# Reshaping a helical minibinder against a Segatella copri protein

A phenylalanine jutted from a helix of the target, at one end of a hydrophobic strip bordered by charged side chains. That target was the DUF6377 domain-containing protein from Segatella copri, and we began with a 76-residue minibinder that laid two helices along the strip.

The target sequence: MEEEESQMFYNRFDKAFMELYPGFVTELNKLLLPECQMEVPTTHDLTTEIRIFALMRLGVTDSQEIATLLHYSTQTIYNYKSGMRAKAINRDTFESDINQLCHIINS

The starting binder: MEDEEDEEEEKERLKRLLKKVEKFMEEFEELLGELKEKRKKNGGGNDDFLEIIIEVIEKVLEKMKKKKEKLKDLLN

The two are predicted to dock like this:
């Protein structure tokens, strides 16, 4: 039941998000140290890290909500967020920088 | 340095983005409908996980609706 609902979410979310922001991973990599950069996906199969950042970009930032959506513990989501922040070139602005990726309004 | 043609290119970019936002919302509205039908069949009360997913999708749709309205205002 819970795993099935998460799978429905993953399949729809990955596809919809990558159609909305096809350059998201490319732009996210610009925020990361070169040795930490991720491969740009060529399919609609996003990694957990990318899904977390995509959710954050869409305004879903609460770790408990993300954990429920992705079928992980809240602690696992905290660990992912901490690990990605540690990879950032600019740790102090990391969350703000994510919110501005593929920015709609700012020219 | 740049003239009014840059402003027109920006509007074309915003129009393309508006279409992508609308398509994203359509996909998520379909998903939301499917999840709400599942909730109905389960008797509506014993799947906290399903309720949380529904609530989060509704939050995302509301934020995307606001972005859609802002894009329309910028194009008008």
């Amino acid at each position: 039941m819970e795993e099935e609902e998460s799978q429905m979410f993953y399949n729809r979310f990955d596809k919809a998000f990558m159609e909305l922001y096809p350059g998201f991973v490319t732009e996210l990599n610009k925020l990361l140290l070169p040795e930490c950069q991720m491969e740009v996906p060529t399919t609609h199969d996003l990694t957990t890290e990318i899904r977390i950042f995509a959710l954050m970009r869409l305004g879903v930032t609460d770790s408990q909500e993300i954990a429920t959506l992705l079928h992980y513990s809240t602690q696992t989501i905290y660990n992912y967020k901490s690990g990605m922040r540690a990879k950032a070139i600019n740790r102090d602005t990391f969350e703000s920088d994510i919110n501005q990726l593929c920015h709609i309004i700012n020219s | 340095m740049e003239d009014e043609e840059d402003e027109e290119e920006e509007k074309e970019r915003l129009k393309r983005l508006l279409k992508k936002v609308e398509k994203f919302m359509e996909e998520f509205e379909e998903l939301l409908g499917e999840l709400k039908e599942k909730r109905k069949k389960n008797g509506g009360g014993n799947d906290d996980f399903l309720e949380i997913i529904i609530e989060v999708i509704e939050k995302v749709l509301e934020k995307m609706k606001k972005k859609k309205e802002k894009l329309k205002d910028l194009l008008n």

Every structure and outcome here came from computation, and none was confirmed by experiment. Each variant was built on, and compared with, the best design so far, which we will call the parent sequence. Mutations were always in the binder, and target residues are identified as such.

## Mutations to Gly34 and Ile49

Glycine in place of Glu34 and isoleucine in place of Phe49 gave a predicted loss. On the first helix, Glu34 had formed a salt bridge with target Arg12; on the second, Phe49 had rested against target Glu2, Glu5, Ser6 and Thr68. The variant found no reliable pose. Glycine may have loosened the helix, but the mutations could not be separated.

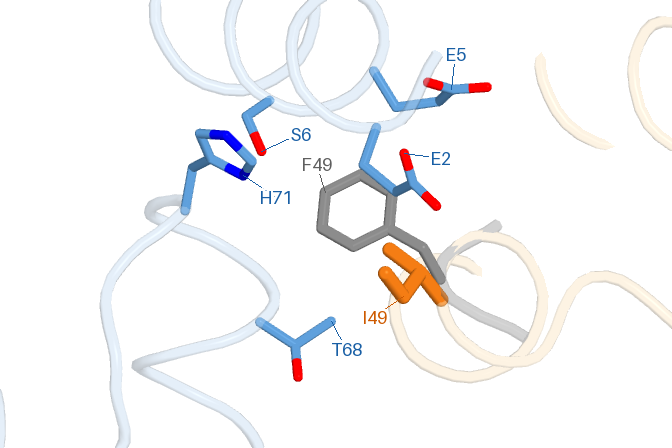
Isoleucine in place of Phe49 near target Glu5, Ser6 and Thr68, with the old side chain gray, the new one orange and target residues blue. Here and below, any dashes link polar atoms that lie close in one sampled model; some don't hold up in repeat predictions, and the text doesn't count them.

## Mutations to Met34 and Thr35

With methionine in place of Glu34 and threonine in place of Leu35, the prediction held level. Met34 traded the salt bridge for packing against target Met8, which Leu35 had only grazed and Thr35 left. The binder's Glu27 and Glu30 now paired with target Arg12, probably compensating.

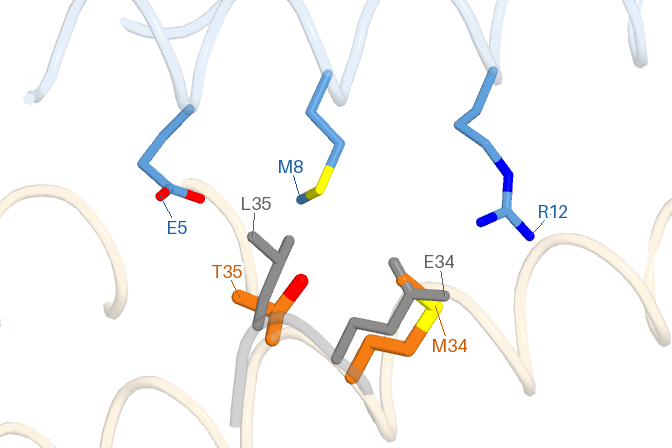
Methionine in place of Glu34 and threonine in place of Leu35, near target Met8 and Arg12.

## Mutations to Lys10, Leu24 and Ser38

Lysine in place of Glu10, leucine in place of Phe24 and serine in place of Lys38 brought a large predicted loss. Glu10 had no stable partner, but Phe24 had nestled among target Ala16, Phe17, Leu20 and Leu58, and Lys38 had paired with target Glu5. No dependable pose emerged, perhaps because hydrophobic bulk and a salt bridge went together.

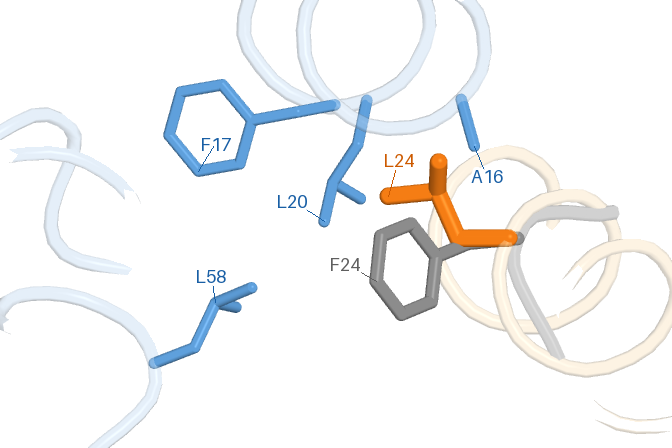
Leucine in place of Phe24, laid onto the parent's pose beside target Ala16, Phe17, Leu20 and Leu58.

## Mutations to Tyr34, Asp49 and Gln63

Tyrosine in place of Glu34, aspartate in place of Phe49 and glutamine in place of Lys63 left the prediction about the same. Tyr34 leaned on target Met8 while neighboring glutamates took over target Arg12. Asp49 retained only target Thr68, and Gln63 merely brushed target Leu58 and Gly59. The ring at position 49 looked dispensable.

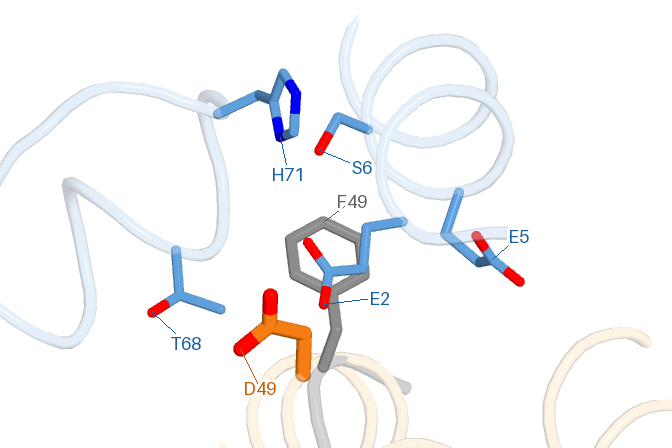
Aspartate in place of Phe49, near target Glu2, Glu5 and Thr68.

## Mutations to Lys27 and Arg34

Lysine in place of Glu27 and arginine in place of Glu34 produced a large predicted loss. The glutamates had lain against target Ala16 and Arg12, respectively, and the variant could not be placed with confidence. Repulsion from target Arg12 and Lys15 was a plausible cause.

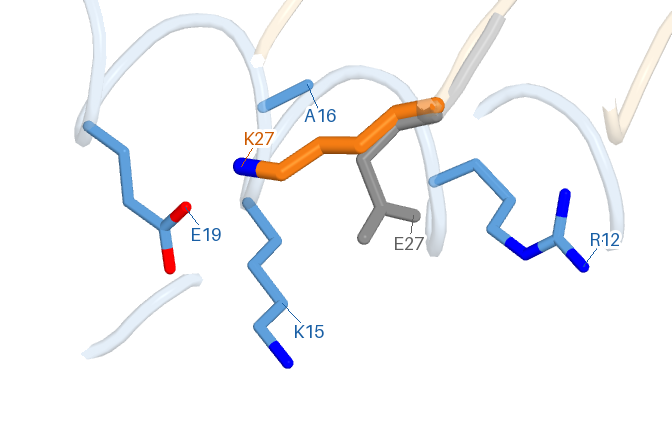
Lysine in place of Glu27, laid onto the parent's pose near target Arg12, Lys15 and Glu19.

## Mutations to Gln17, Gln64 and Glu67

Glutamine in place of both Leu17 and Met64, with glutamate in place of Lys67, gave a predicted gain. Gln17 kept the leucine's contact with target Ile104 and added a hydrogen bond to the backbone of target Leu20, although Gln64 largely withdrew from Leu20. Where Lys67 had faced the like charge of target Arg57, Glu67 made a salt bridge. Either polar interaction may have helped, and this variant became the parent sequence.

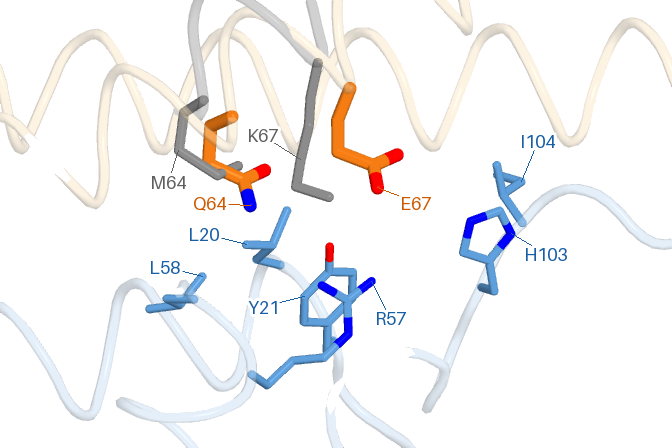
Glutamate in place of Lys67 and glutamine in place of Met64, near target Leu20, Arg57 and Leu58.

## Mutations to Val53, Ala56 and Met63

Little changed in the prediction with valine in place of Ile53, alanine in place of Val56 and methionine in place of Lys63. The smaller side chains still reached target Leu69 and Val60, respectively. Met63 kept packing on target Leu58 but gave up hydrogen bonds to target Asn99 and the Arg57 backbone. Shedding the lysine's repulsion from that arginine may have offset this.

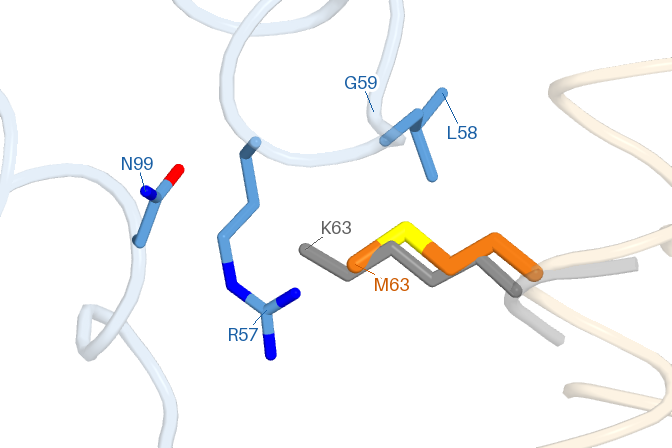
Methionine in place of Lys63, near target Arg57, Leu58 and Asn99.

## Mutations to Arg20 and Arg70

Arginine in place of both Lys20 and Lys70 yielded a predicted gain. Arg20 extended the lysine's packing on target Leu20 to Pro22. Lys70 had scarcely reached target His103, whereas Arg70 lay against it and hydrogen-bonded to the backbone of target Ile104. Arginine's longer reach and flat tip seemed to suit these loops, and both mutations were carried forward.

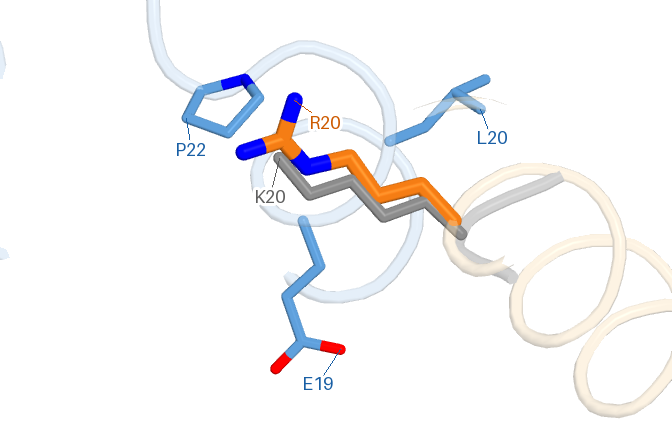
Arginine in place of Lys20, near target Glu19, Leu20 and Pro22.

## Mutations to Asp34 and Leu49

Aspartate in place of Glu34 and leucine in place of Phe49 brought neither a predicted gain nor a loss. The shorter acid still paired with target Arg12. Leu49 kept target Thr68 and exchanged the ring's other partners for target Met1, again suggesting an accommodating spot.

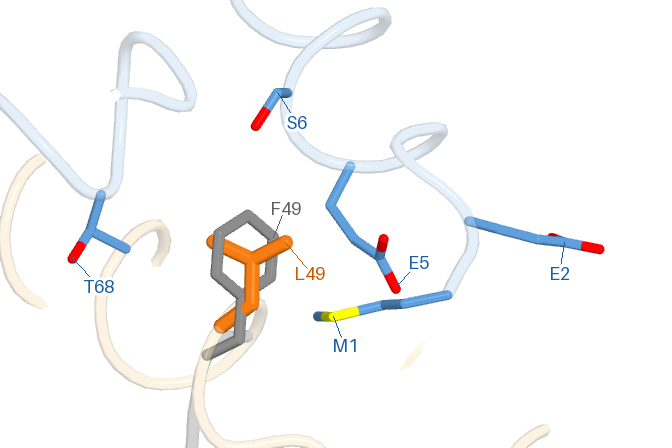
Leucine in place of Phe49, near target Met1, Glu5 and Thr68.

## Mutations to Asp10, Arg30 and Arg67

A large predicted loss followed aspartate in place of Glu10 and arginine in place of both Glu30 and Glu67. Asp10 lost a marginal contact, and Arg30 forfeited a salt bridge with target Arg12. Glu67, by now only skimming target His103, gave way to a side chain that engaged target Tyr21 and Ile104 but approached target Arg57. Unfavorable charge probably outweighed the added packing.

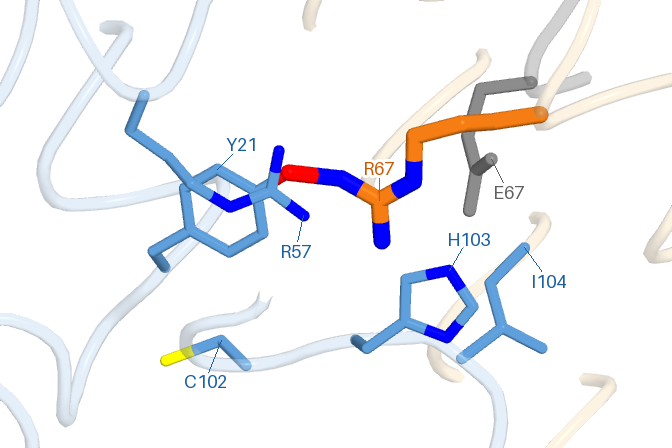
Arginine in place of Glu67, near target Tyr21, Arg57 and Ile104.

## Mutations to Tyr23, Met60 and Trp63

Tyrosine in place of Lys23, methionine in place of Val60 and tryptophan in place of Lys63 led to a large predicted loss. Tyr23 dropped a salt bridge with target Glu19. Met60 and Trp63 both reached target Phe17, but the lysine's hydrogen bonds vanished and the binder shifted, losing first-helix contacts with target Leu20 and Ile104. The extra bulk may have pushed it aside.

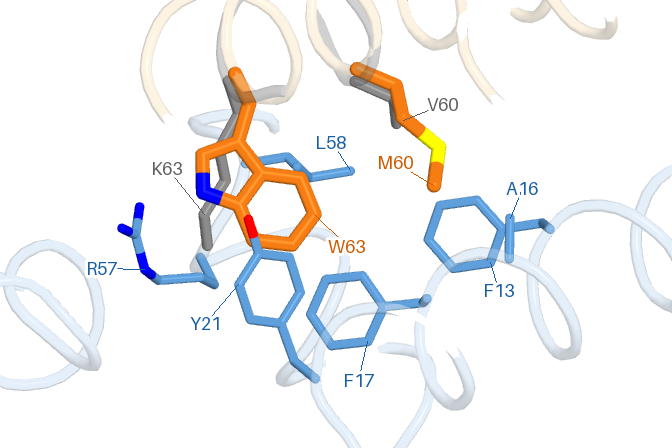
Tryptophan in place of Lys63 and methionine in place of Val60 near target Phe13, Phe17 and Tyr21, with the parent laid onto the new pose.

## Mutations to Asn2, Thr14 and Ser53

Asparagine in place of Glu2, threonine in place of Leu14 and serine in place of Ile53 gave a predicted gain. Position 2 stayed clear of the target. Thr14 exchanged packing on target Ile104 for a hydrogen bond to target Asn106. Ser53 lay against target Phe9 instead of Glu5 and Leu69, and the binder's Phe49 now reached Phe9 and Leu69, perhaps using the vacated space. All three mutations entered the parent sequence.

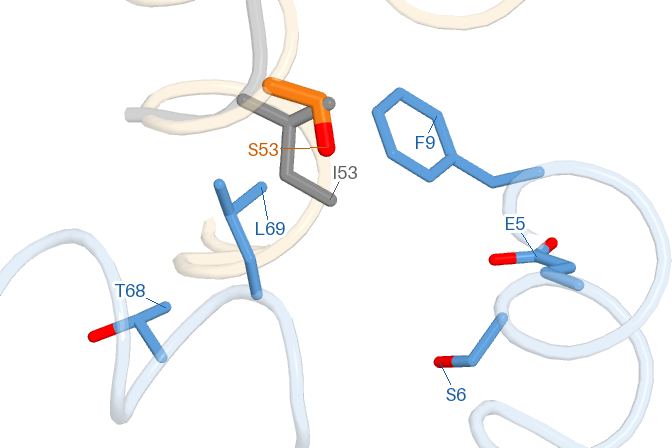
Serine in place of Ile53, near target Glu5, Phe9 and Leu69.

## Mutations to Tyr30, Asp55 and Asp74

Tyrosine in place of Glu30, with aspartate in place of both Glu55 and Leu74, resulted in a predicted loss. Position 30 still only grazed target Arg12, and Asp55 escaped the like charge of target Glu65. However, Asp74 abandoned the leucine's packing on target Asn106, and the binder's Glu10 and Thr14 also let go of it. That loosening may have been the cost.

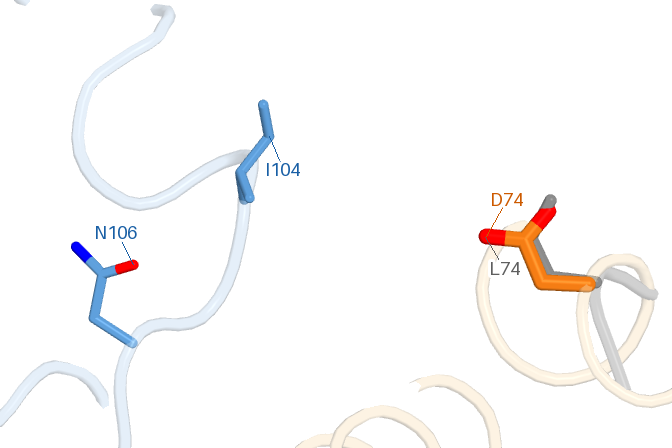
Aspartate in place of Leu74, near target Ile104 and Asn106.

## Mutations to Ser14, Leu24 and Gln67

Serine in place of Thr14, leucine in place of Phe24 and glutamine in place of Glu67 gave a large predicted loss. Ser14 missed the hydrogen bond to target Asn106, and Gln67 had no lasting partner. Leu24 touched target Ala16 and Leu20 but fell short of Leu58. This leucine had now accompanied two large losses, implicating it without isolating it.

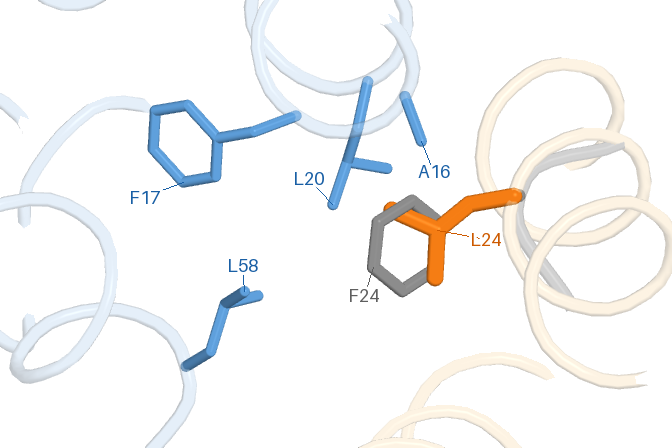
Leucine in place of Phe24, near target Ala16, Leu20 and Leu58.

## Mutations to Asp30 and Tyr63

The prediction was essentially unmoved by aspartate in place of Glu30 and tyrosine in place of Lys63. Either acid only skimmed target Arg12. Tyr63 lost target Asn99 but hydrogen-bonded to target Arg57 and covered Leu58 and Gly59, apparently a fair exchange.

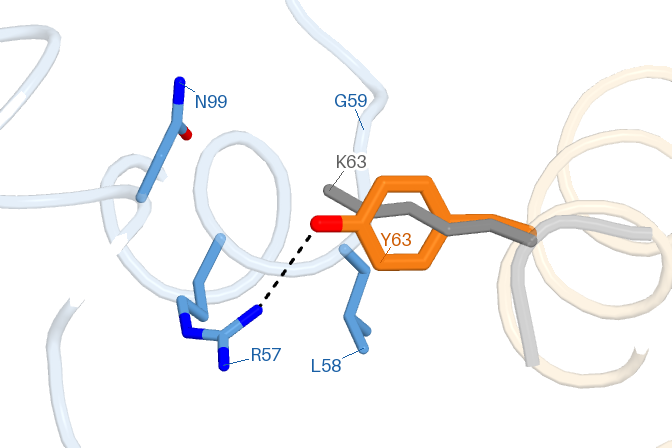
Tyrosine in place of Lys63, near target Arg57, Leu58 and Gly59.

## Mutations to Ala13 and Asp27

Alanine in place of Arg13 and aspartate in place of Glu27 made no real predicted difference. Position 13 remained peripheral, and Asp27 still faced the like charge of target Glu19. The hydrogen bond from Thr14 and the salt bridge from Lys38 both disappeared, suggesting that neither was essential.

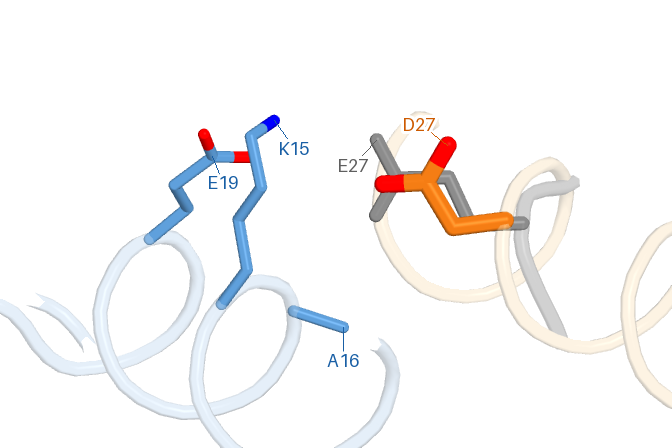
Aspartate in place of Glu27, near target Lys15, Ala16 and Glu19.

## Mutations to Gln10, Asp34 and Lys49

Glutamine in place of Glu10, aspartate in place of Glu34 and lysine in place of Phe49 left the prediction steady. Gln10 eased away from target Asn106, while Asp34 preserved the pairing with target Arg12. Lys49 touched only target Thr68, surrendering the ring's packing around target Phe9. The contacts did not explain why this cost so little.

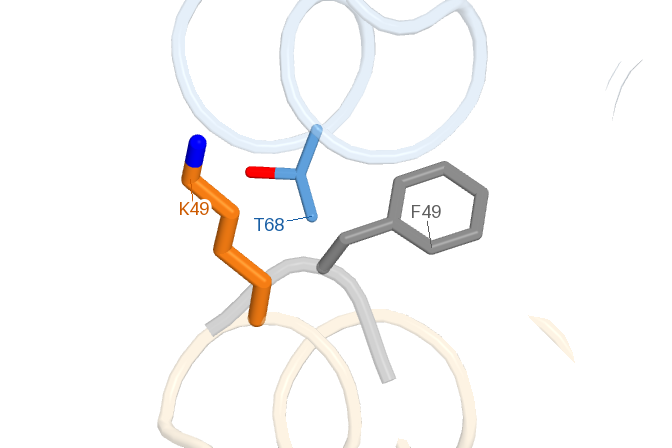
Lysine in place of Phe49 near target Thr68, with the parent laid onto the new pose.

## Mutations to Leu17, Met56 and Trp63

Leucine in place of Gln17, methionine in place of Val56 and tryptophan in place of Lys63 produced a predicted loss. Met56 reached further, to target Phe9 and Leu55, and Leu17 picked up target Tyr21. Yet leucine could not hydrogen-bond to the backbone of target Leu20, and Trp63, resting only on target Gly59, lost the lysine's hydrogen bonds. Added packing seemingly failed to repay the polar contacts.

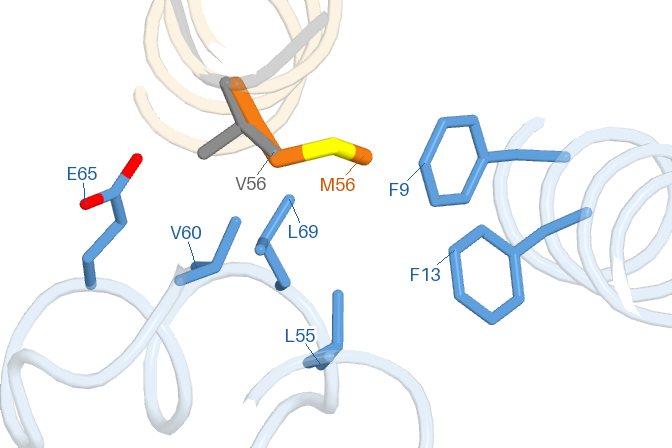
Methionine in place of Val56, near target Phe9, Leu55, Val60 and Leu69.

## What the predictions favored

The best design was the parent sequence carrying Asn2, Thr14, Gln17, Arg20, Ser53, Gln64, Glu67 and Arg70. It showed a large predicted gain over the start, with a confidently modelled interface.

Its sequence: MNDEEDEEEEKERTKRQLKRVEKFMEEFEELLGELKEKRKKNGGGNDDFLEISIEVIEKVLEKQKKEKERLKDLLN

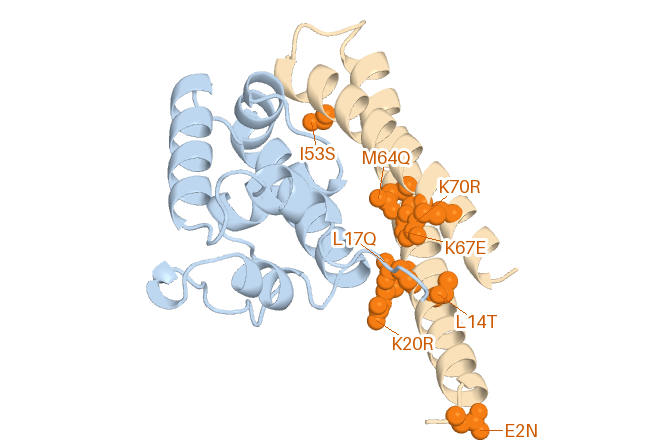
The final complex, with the target pale blue, the binder pale orange and side chains that differ from the start as orange spheres.

Since mutations came in groups, individual preferences remained inferences. The predictions favored a hydrophobic center, with binder Phe24 against target Ala16, Leu20 and Leu58, Phe28 against target Phe13, and Leu31 and Ile57 against target Phe9. Small side chains sufficed at binder positions 53 and 56.

Toward the target's loops, they favored binder residues that combined packing with hydrogen bonds, namely Gln17 and Arg70, supported by Thr14, Arg20 and Leu74. Glutamate was preferred at position 67, although its salt bridge did not persist, and some acid near target Arg12 appeared useful. Positions 34, 49 and 63 each accepted several chemistries.

The things to avoid in the binder, by these predictions, were positive charge at positions 27, 30, 34 and 67, leucine in place of Phe24, and tryptophan at position 63, especially alongside larger neighbors.